# Mutating a nanobody against immunodominant antigen B

The target is immunodominant antigen B from Staphylococcus felis.

Target sequence: MKKVSKIMLASSIVLSVSSTSTILTSQAYAQEFETPYYNYTGYTSYQSNFLLDEYFKNALASGNVNFNGIKVNQMYNHGNTNVKLYDQNFTHVHDKKASSVEFPVQSNTISLTQIKEIYGNDYNYQPPLTQEKREETQGLYGYKIGKGNIVFYVSNGYVQSVTIS

Starting nanobody, numbered sequentially: QVQLVESGGGLVQAGGSLRLSCAASGFTGPLGFGYWYRQAPGKEREWVAAIYQRRGTTEYADSVKGRFTISRDNAKNTVYLQMNSLKPEDTAVYYCYVFFFEKYWGQGTQVTVSA

Predicted complex (target, then binder):
């Protein structure tokens, strides 16, 4: 072992890295105490379970989420190009950074109940545009999570798509 | 700080048209989800139209379908409501509303449609 072991860094890194991105090797010792981060590669419509991972939530809270090589946070708002990579739509893209990403979720896999278990009950709710009142099963559920923001679009009790900033 | 400012309201005869604008300032991300609501005197505020970031999908209350069109200009951070074939029943204060991770409301603009 060695000083670079902090590369695994964040306590829970192990779980998410094994399925998506390469484990980073040690670099400079000055980076031993980096904040949580998360890299996702591929289509979100094939696998969306990372949304339920506390490690992902912690990276979102630190403003350190990356989708297919693009870092996403509302602070990156100087670009003027919208880009689609895989099934993710990025807004204000410049120099591999974007102000937001929107993506689909694998059908019938992530329930509103599971989202509330991970993200809590302190959300902003927007009902669906139809006249049906279904807060328990449908609508937009917006969370401010540290430096990050996430909105879940829910229909029939399941997440259909997500927007992150 | 985030501010939404509506404009374009006024007095118009039935059958006429108005275009409302909602300019967003202090908002550093995309507009996300844009909405128009309205409130007539003595009535509850009601939803009128919405535009979603994804693919620009739009939706309308039944009472305005075919007459109103919501749109946006991301370069200007502005949401629009084109109101055609106006009726006296459309008389209300119209509010811009943006939902992203929090709720943001404009101050409202009066639309008055005379018979």
């Amino acid at each position: 072992m060695k000083k670079v072991s902090k590369i695994m860094l964040a306590s829970s890194i192990v779980l998410s890295v094994s399925s998506t991105s390469t484990i980073l090797t040690s670099q400079a010792y000055a980076q031993e105490f980096e904040t949580p981060y998360y890299n996702y590669t591929g289509y979100t419509s094939y696998q969306s379970n990372f949304l339920l991972d506390e490690y992902f939530k912690n990276a979102l809270a630190s403003g350190n989420v990356n989708f297919n090589g693009i870092k996403v946070n509302q602070m990156y708002n100087h670009g003027n190009t919208n880009v689609k990579l895989y099934d993710q739509n990025f807004t204000h893209v410049h120099d591999k950074k974007a102000s937001s990403v929107e993506f689909p979720v694998q059908s019938n896999t992530i329930s509103l109940t599971q989202i509330k278990e991970i993200y809590g009950n302190d959300y902003n709710y927007q009902p669906p545009l139809t006249q049906e009142k279904r807060e328990e099963t449908q609508g937009l559920y917006g969370y401010k999570i540290g430096k990050g923001n996430i909105v879940f679009y829910v229909s029939n009790g399941y997440v259909q798509s997500v927007t992150i900033s | 700080q985030v501010q939404l400012v509506e404009s374009g309201g006024g007095l118009v005869q039935a059958g006429g048209s108005l275009r409302l604008s909602c300019a967003a300032s202090g908002f550093t991300g995309p507009l996300g989800f844009g909405y128009w609501y309205r409130q007539a005197p003595g009535k509850e505020r009601e939803w009128v139209a919405a535009i979603y970031q994804r693919r620009g999908t739009t939706e309308y209350a039944d009472s305005v379908k075919g007459r109103f069109t919501i749109s946006r200009d991301n370069a200007k951070n502005t949401v629009y409501l084109q109101m055609n074939s106006l009726k006296p029943e459309d008389t209300a204060v119209y509010y811009c509303y943006v939902f992203f991770f929090e709720k943001y409301w404009g101050q409202g603009t009066q639309v008055t449609v005379s018979a």

Every structure, and every gain, loss or unchanged result, is a computational estimate rather than a measurement.

## R55D

Relative to the starting nanobody, is R55D predicted to bind more tightly or more loosely?

Prediction: Much more tightly. Binder R55, in CDR2, sits near target K84, so replacing it probably relieves repulsion between positive charges. D55 makes no lasting contact, but the binder shifts and its R54 forms a salt bridge with target E102. This mutant becomes the template, the design that receives further mutations.

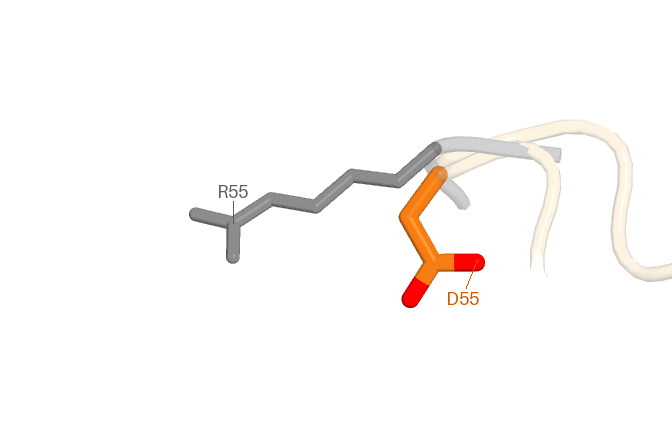
R55D, with the old side chain (gray) overlaid on the new pose (side chain orange) and no target residue (otherwise blue) near enough to draw. Throughout, dashed lines are the polar contacts of just the one model drawn; the description keeps to bonds found in a majority of the models.

## E59V and F101R

Do E59V and F101R weaken the modelled interaction?

Prediction: Yes, they weaken it. Binder position 59 still touches target L129. In CDR3, R101 gives up phenylalanine's packing against target I150, V151, T163 and S165 and lies beside target K144, which loses its salt bridge to binder E102. Charge repulsion may contribute, though neither mutation is tested alone.

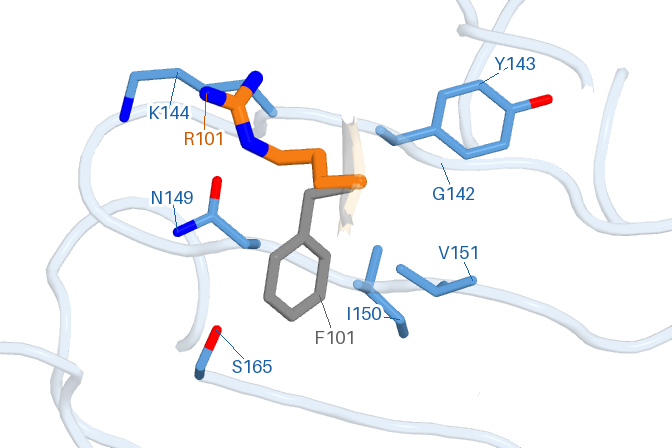
F101R with target G142, K144, N149 and V151.

## R54P and F101V

Briefly: R54P with F101V, and predicted binding?

Prediction: The pair improves it. Binder P54 trades a salt bridge for packing against target E102 and F103. The compact V101 keeps the backbone hydrogen bond to target N124 and settles against G142, Y143, K144 and N149. The whole pose moves, and the credit cannot be divided. Both mutations join the template.

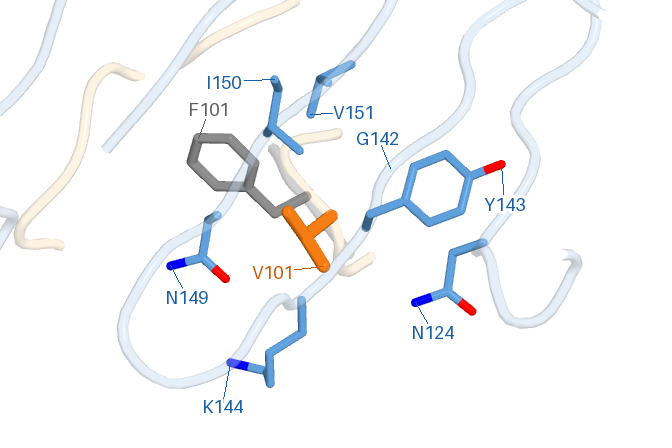
F101V with target N124, G142, K144 and N149.

## P54A and F99G

Is any binding benefit expected from P54A with F99G?

Prediction: None; they are a major liability. In the template, CDR3's F99 lies against target N124, Y125, Q126, L140 and V151. Glycine removes that ring, and both mutations may loosen their loops. The mutant cannot be placed reliably on the target, so this explanation is tentative.

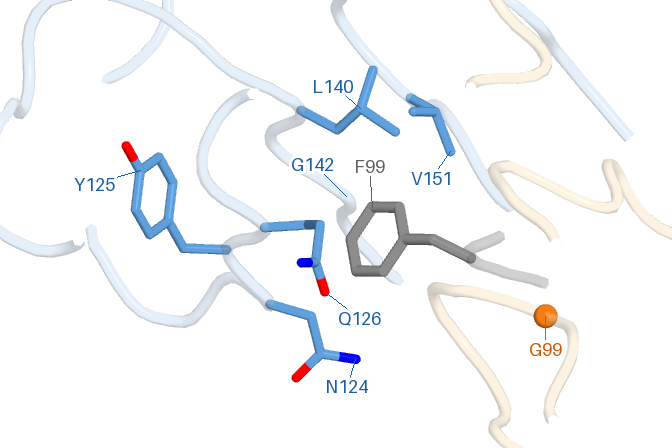
F99G with target N124, Y125, Q126 and L140.

## P54F and F99Y

Is the P54F, F99Y mutant a tighter or looser predicted binder than the template?

Prediction: Neither; it roughly matches. Binder F54 reaches target N89 and P104. Y99 retains much of the aromatic packing and hydrogen-bonds to the target backbone at N124 and G142. The added contacts bring no net gain, and the template stays.

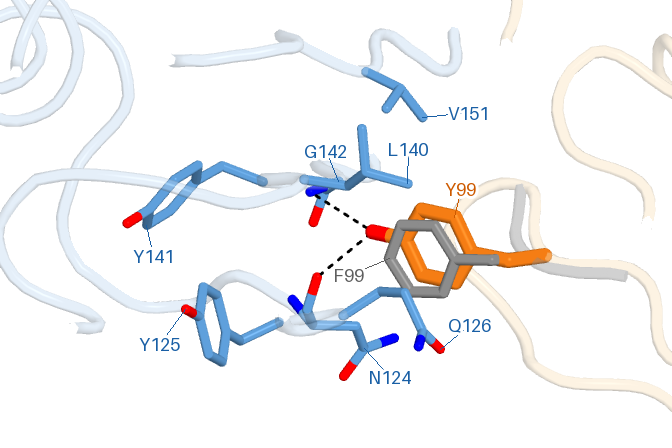
F99Y with target N124, Q126, L140 and G142.

## V101L and K103N

Are V101L and K103N expected to weaken the interaction?

Prediction: Yes, severely. Binder L101 keeps valine's contacts, but N103 only grazes the target, losing lysine's hydrogen bond to the backbone of target Y125. The shorter reach at this CDR3 position is the likelier cause.

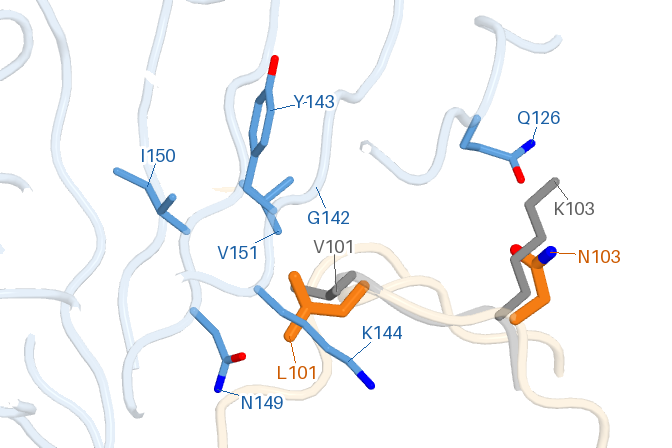
V101L and K103N with target Q126, K144 and N149.

## P30N and F99Y

In short, what do P30N and F99Y do to computed binding?

Prediction: Essentially nothing. In CDR1, N30 gains a hydrogen bond to target S100 but loses contact with target S165. Binder Y99 again bonds to the target backbone, perhaps only repaying the cost of removing water from its hydroxyl. Neither mutation is kept.

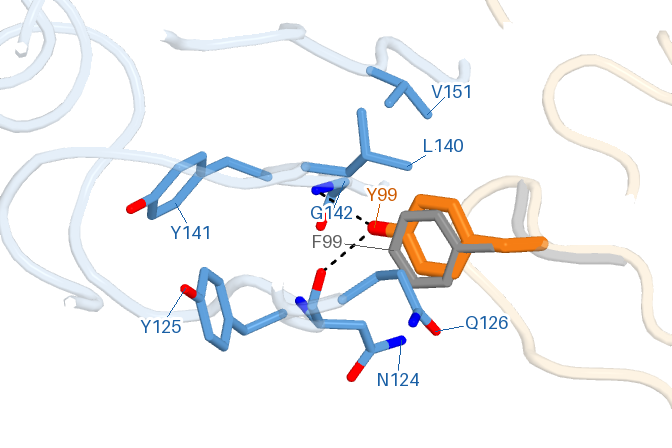
F99Y with target N124, Q126, G142 and V151.

## G32L

Any predicted binding benefit from G32L?

Prediction: None; it does harm. Binder G32, in CDR1, has no stable target contact. Leucine reaches target T163, while binder V101 loses touch with target G142. The loop may need glycine's small size or backbone freedom.

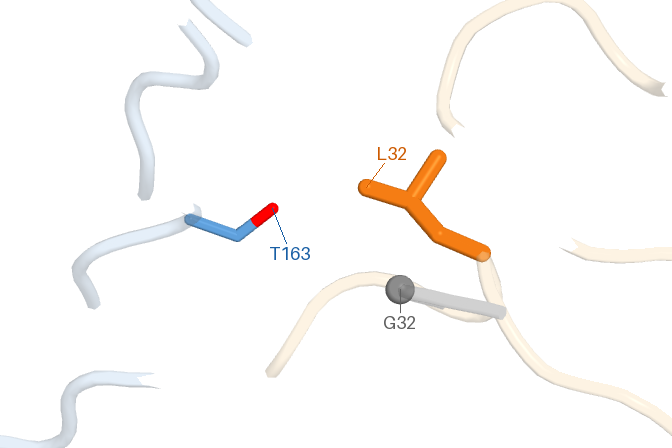
G32L with target T163.

## P30A and F33M

Compared with the template, is modelled binding tighter or looser with P30A and F33M?

Prediction: Looser. Binder P30 rests against target S100, T163 and S165, whereas alanine hardly reaches the surface. M33 keeps phenylalanine's contact with target L140 but not V151. Thinner CDR1 packing at either site could explain the decline.

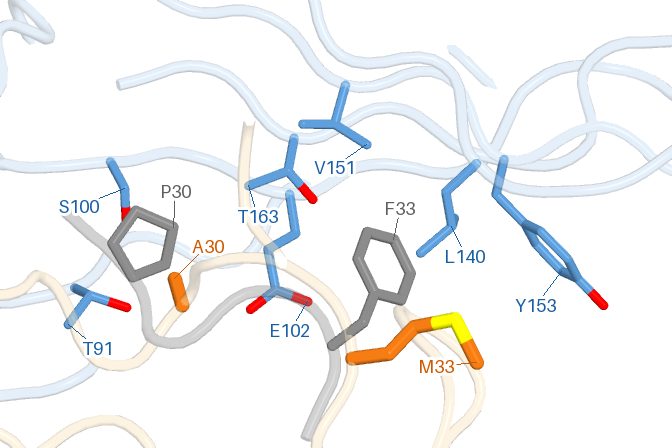
P30A and F33M with target S100, L140, V151 and T163.

## G29I and Y35V

Do G29I and Y35V weaken the predicted interaction?

Prediction: No, it tightens. Binder G29 brushes target H92 and S165, while I29 finds no consistent partner. V35 keeps target L129 but releases Q126, and binder F33 now touches both, leaving target V151. The smaller valine may make room for that ring, although an effect of I29 on CDR1 shape is also possible. Both mutations enter the template.

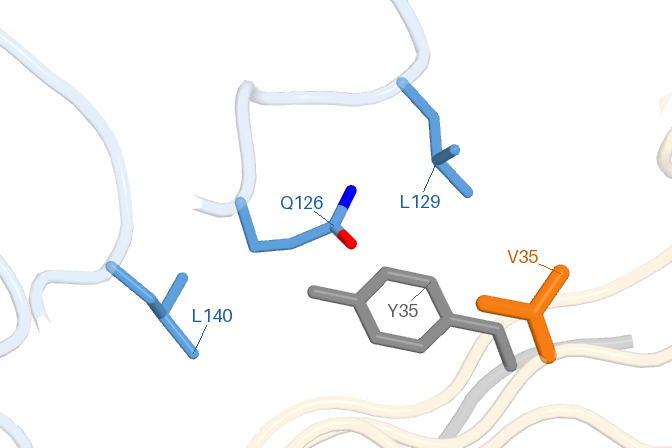
Y35V with target Q126, L129 and L140.

## V101L and E102N

Briefly: the binder mutations V101L and E102N, and expected affinity?

Prediction: No real effect. L101 keeps most of valine's contacts, and binder position 102 only skims target N124 before and after. Leucine's apparent tolerance here further implicates K103N in the earlier loss. The template is unchanged.

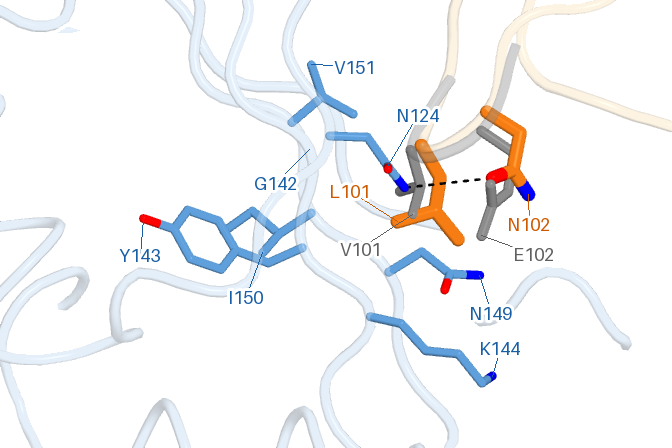
V101L and E102N with target N124, Y143 and K144.

## G32L with I29 and V35 in place

Does G32L offer this template any computed binding benefit?

Prediction: None; it is again a liability. Where glycine has no regular partner, L32 meets target L140 and V151, but binder P30 leaves target S100 and binder E59 loses its hydrogen bond to target T130. Bulk here seems to disturb the fit elsewhere.

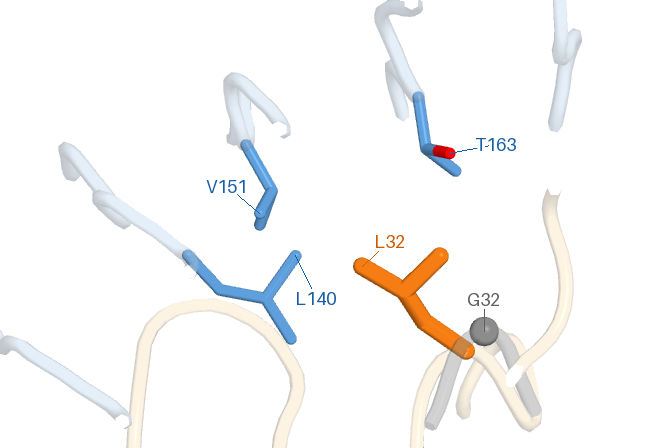
G32L with target L140, V151 and T163.

## F33T and V101Y

Is the F33T, V101Y mutant predicted to be a tighter or looser binder than the template?

Prediction: Far looser. Binder T33 holds target L140 but loses Q126 and L129, and the larger Y101 loses target Y143. The missing ring at 33, crowding at 101, or both may be responsible.

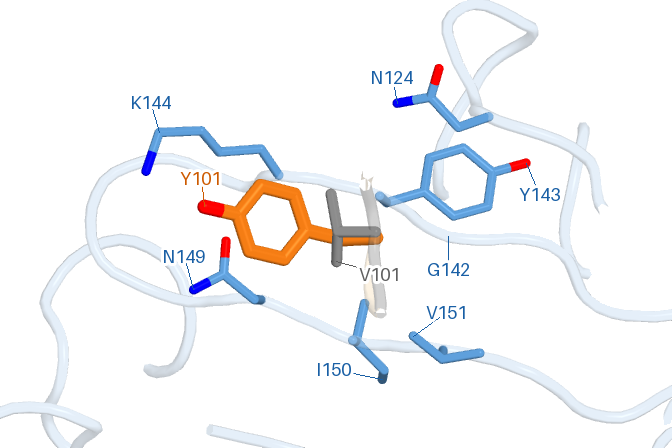
V101Y with target G142, Y143, K144 and N149.

## P54S and F99I

Does P54S with F99I weaken the computed interaction?

Prediction: Yes, greatly. Binder S54 adds hydrogen bonds to target E102 and S161, but I99 touches only target Q126, losing N124, Y125 and L140. A branched side chain probably cannot cover this strand surface as a flat ring does.

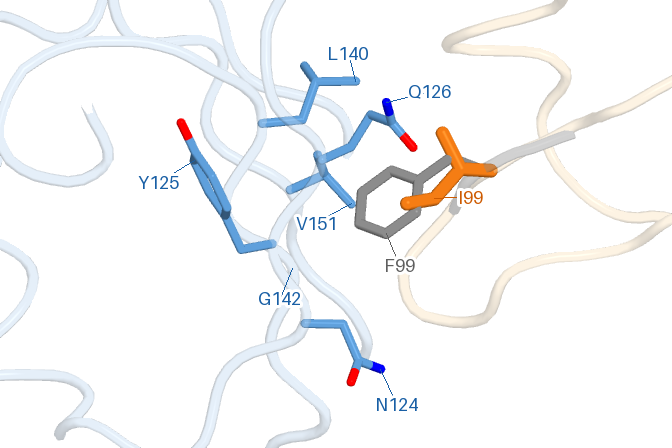
F99I with target N124, Y125, Q126 and L140.

## F99M and F100V

In brief, how do F99M and F100V affect predicted binding?

Prediction: They impair it sharply. Binder M99 retains the ring's contacts except target Y125. F100 spans target N149, V151, T163 and S165, whereas V100 scarcely reaches V151. Binder P30 also loses packing. The shrunken CDR3 footprint is a plausible cause.

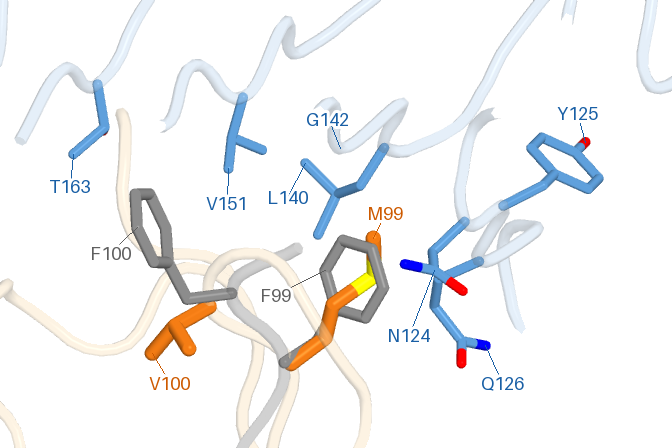
F99M and F100V with target Y125, Q126, V151 and T163.

## What this target wants from a binder

The best design carries G29I, Y35V, R54P, R55D and F101V. It has a confidently modelled interface and is predicted to bind far better than the starting nanobody.

Final sequence: QVQLVESGGGLVQAGGSLRLSCAASGFTIPLGFGVWYRQAPGKEREWVAAIYQPDGTTEYADSVKGRFTISRDNAKNTVYLQMNSLKPEDTAVYYCYVFFVEKYWGQGTQVTVSA

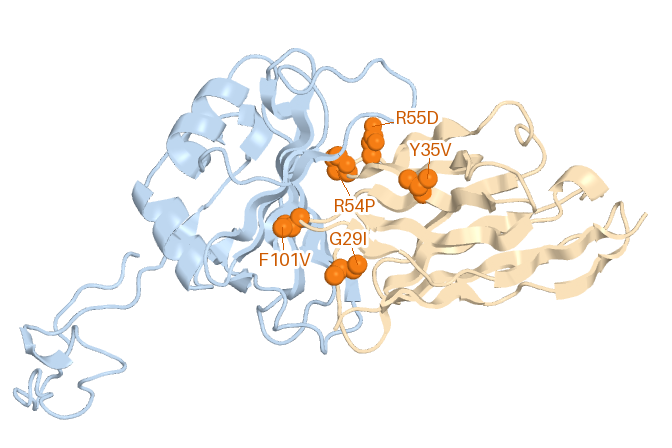
The final complex, with the target pale blue, the binder pale orange and the mutated side chains as orange spheres.

The predictions favor aromatic rings at binder positions 33, 99 and 100, covering the target around Q126, L140 and V151. Every mutant that removes one fares worse, although each carries a second mutation. Tyrosine appears acceptable at 99.

Around those rings, they favor an aliphatic residue at binder position 101 and hydrogen bonds from Y97, the V101 backbone and K103 to target Q126, N124 and Y125, respectively. Binder P30 supplies further packing, with asparagine apparently tolerated. P54 with V101, and I29 with V35, are supported only as pairs.

The predictions argue against arginine at binder position 55 near target K84, leucine in place of binder G32 and, probably, shortening binder K103. Extra hydrogen bonds do not appear to make up for lost aromatic packing.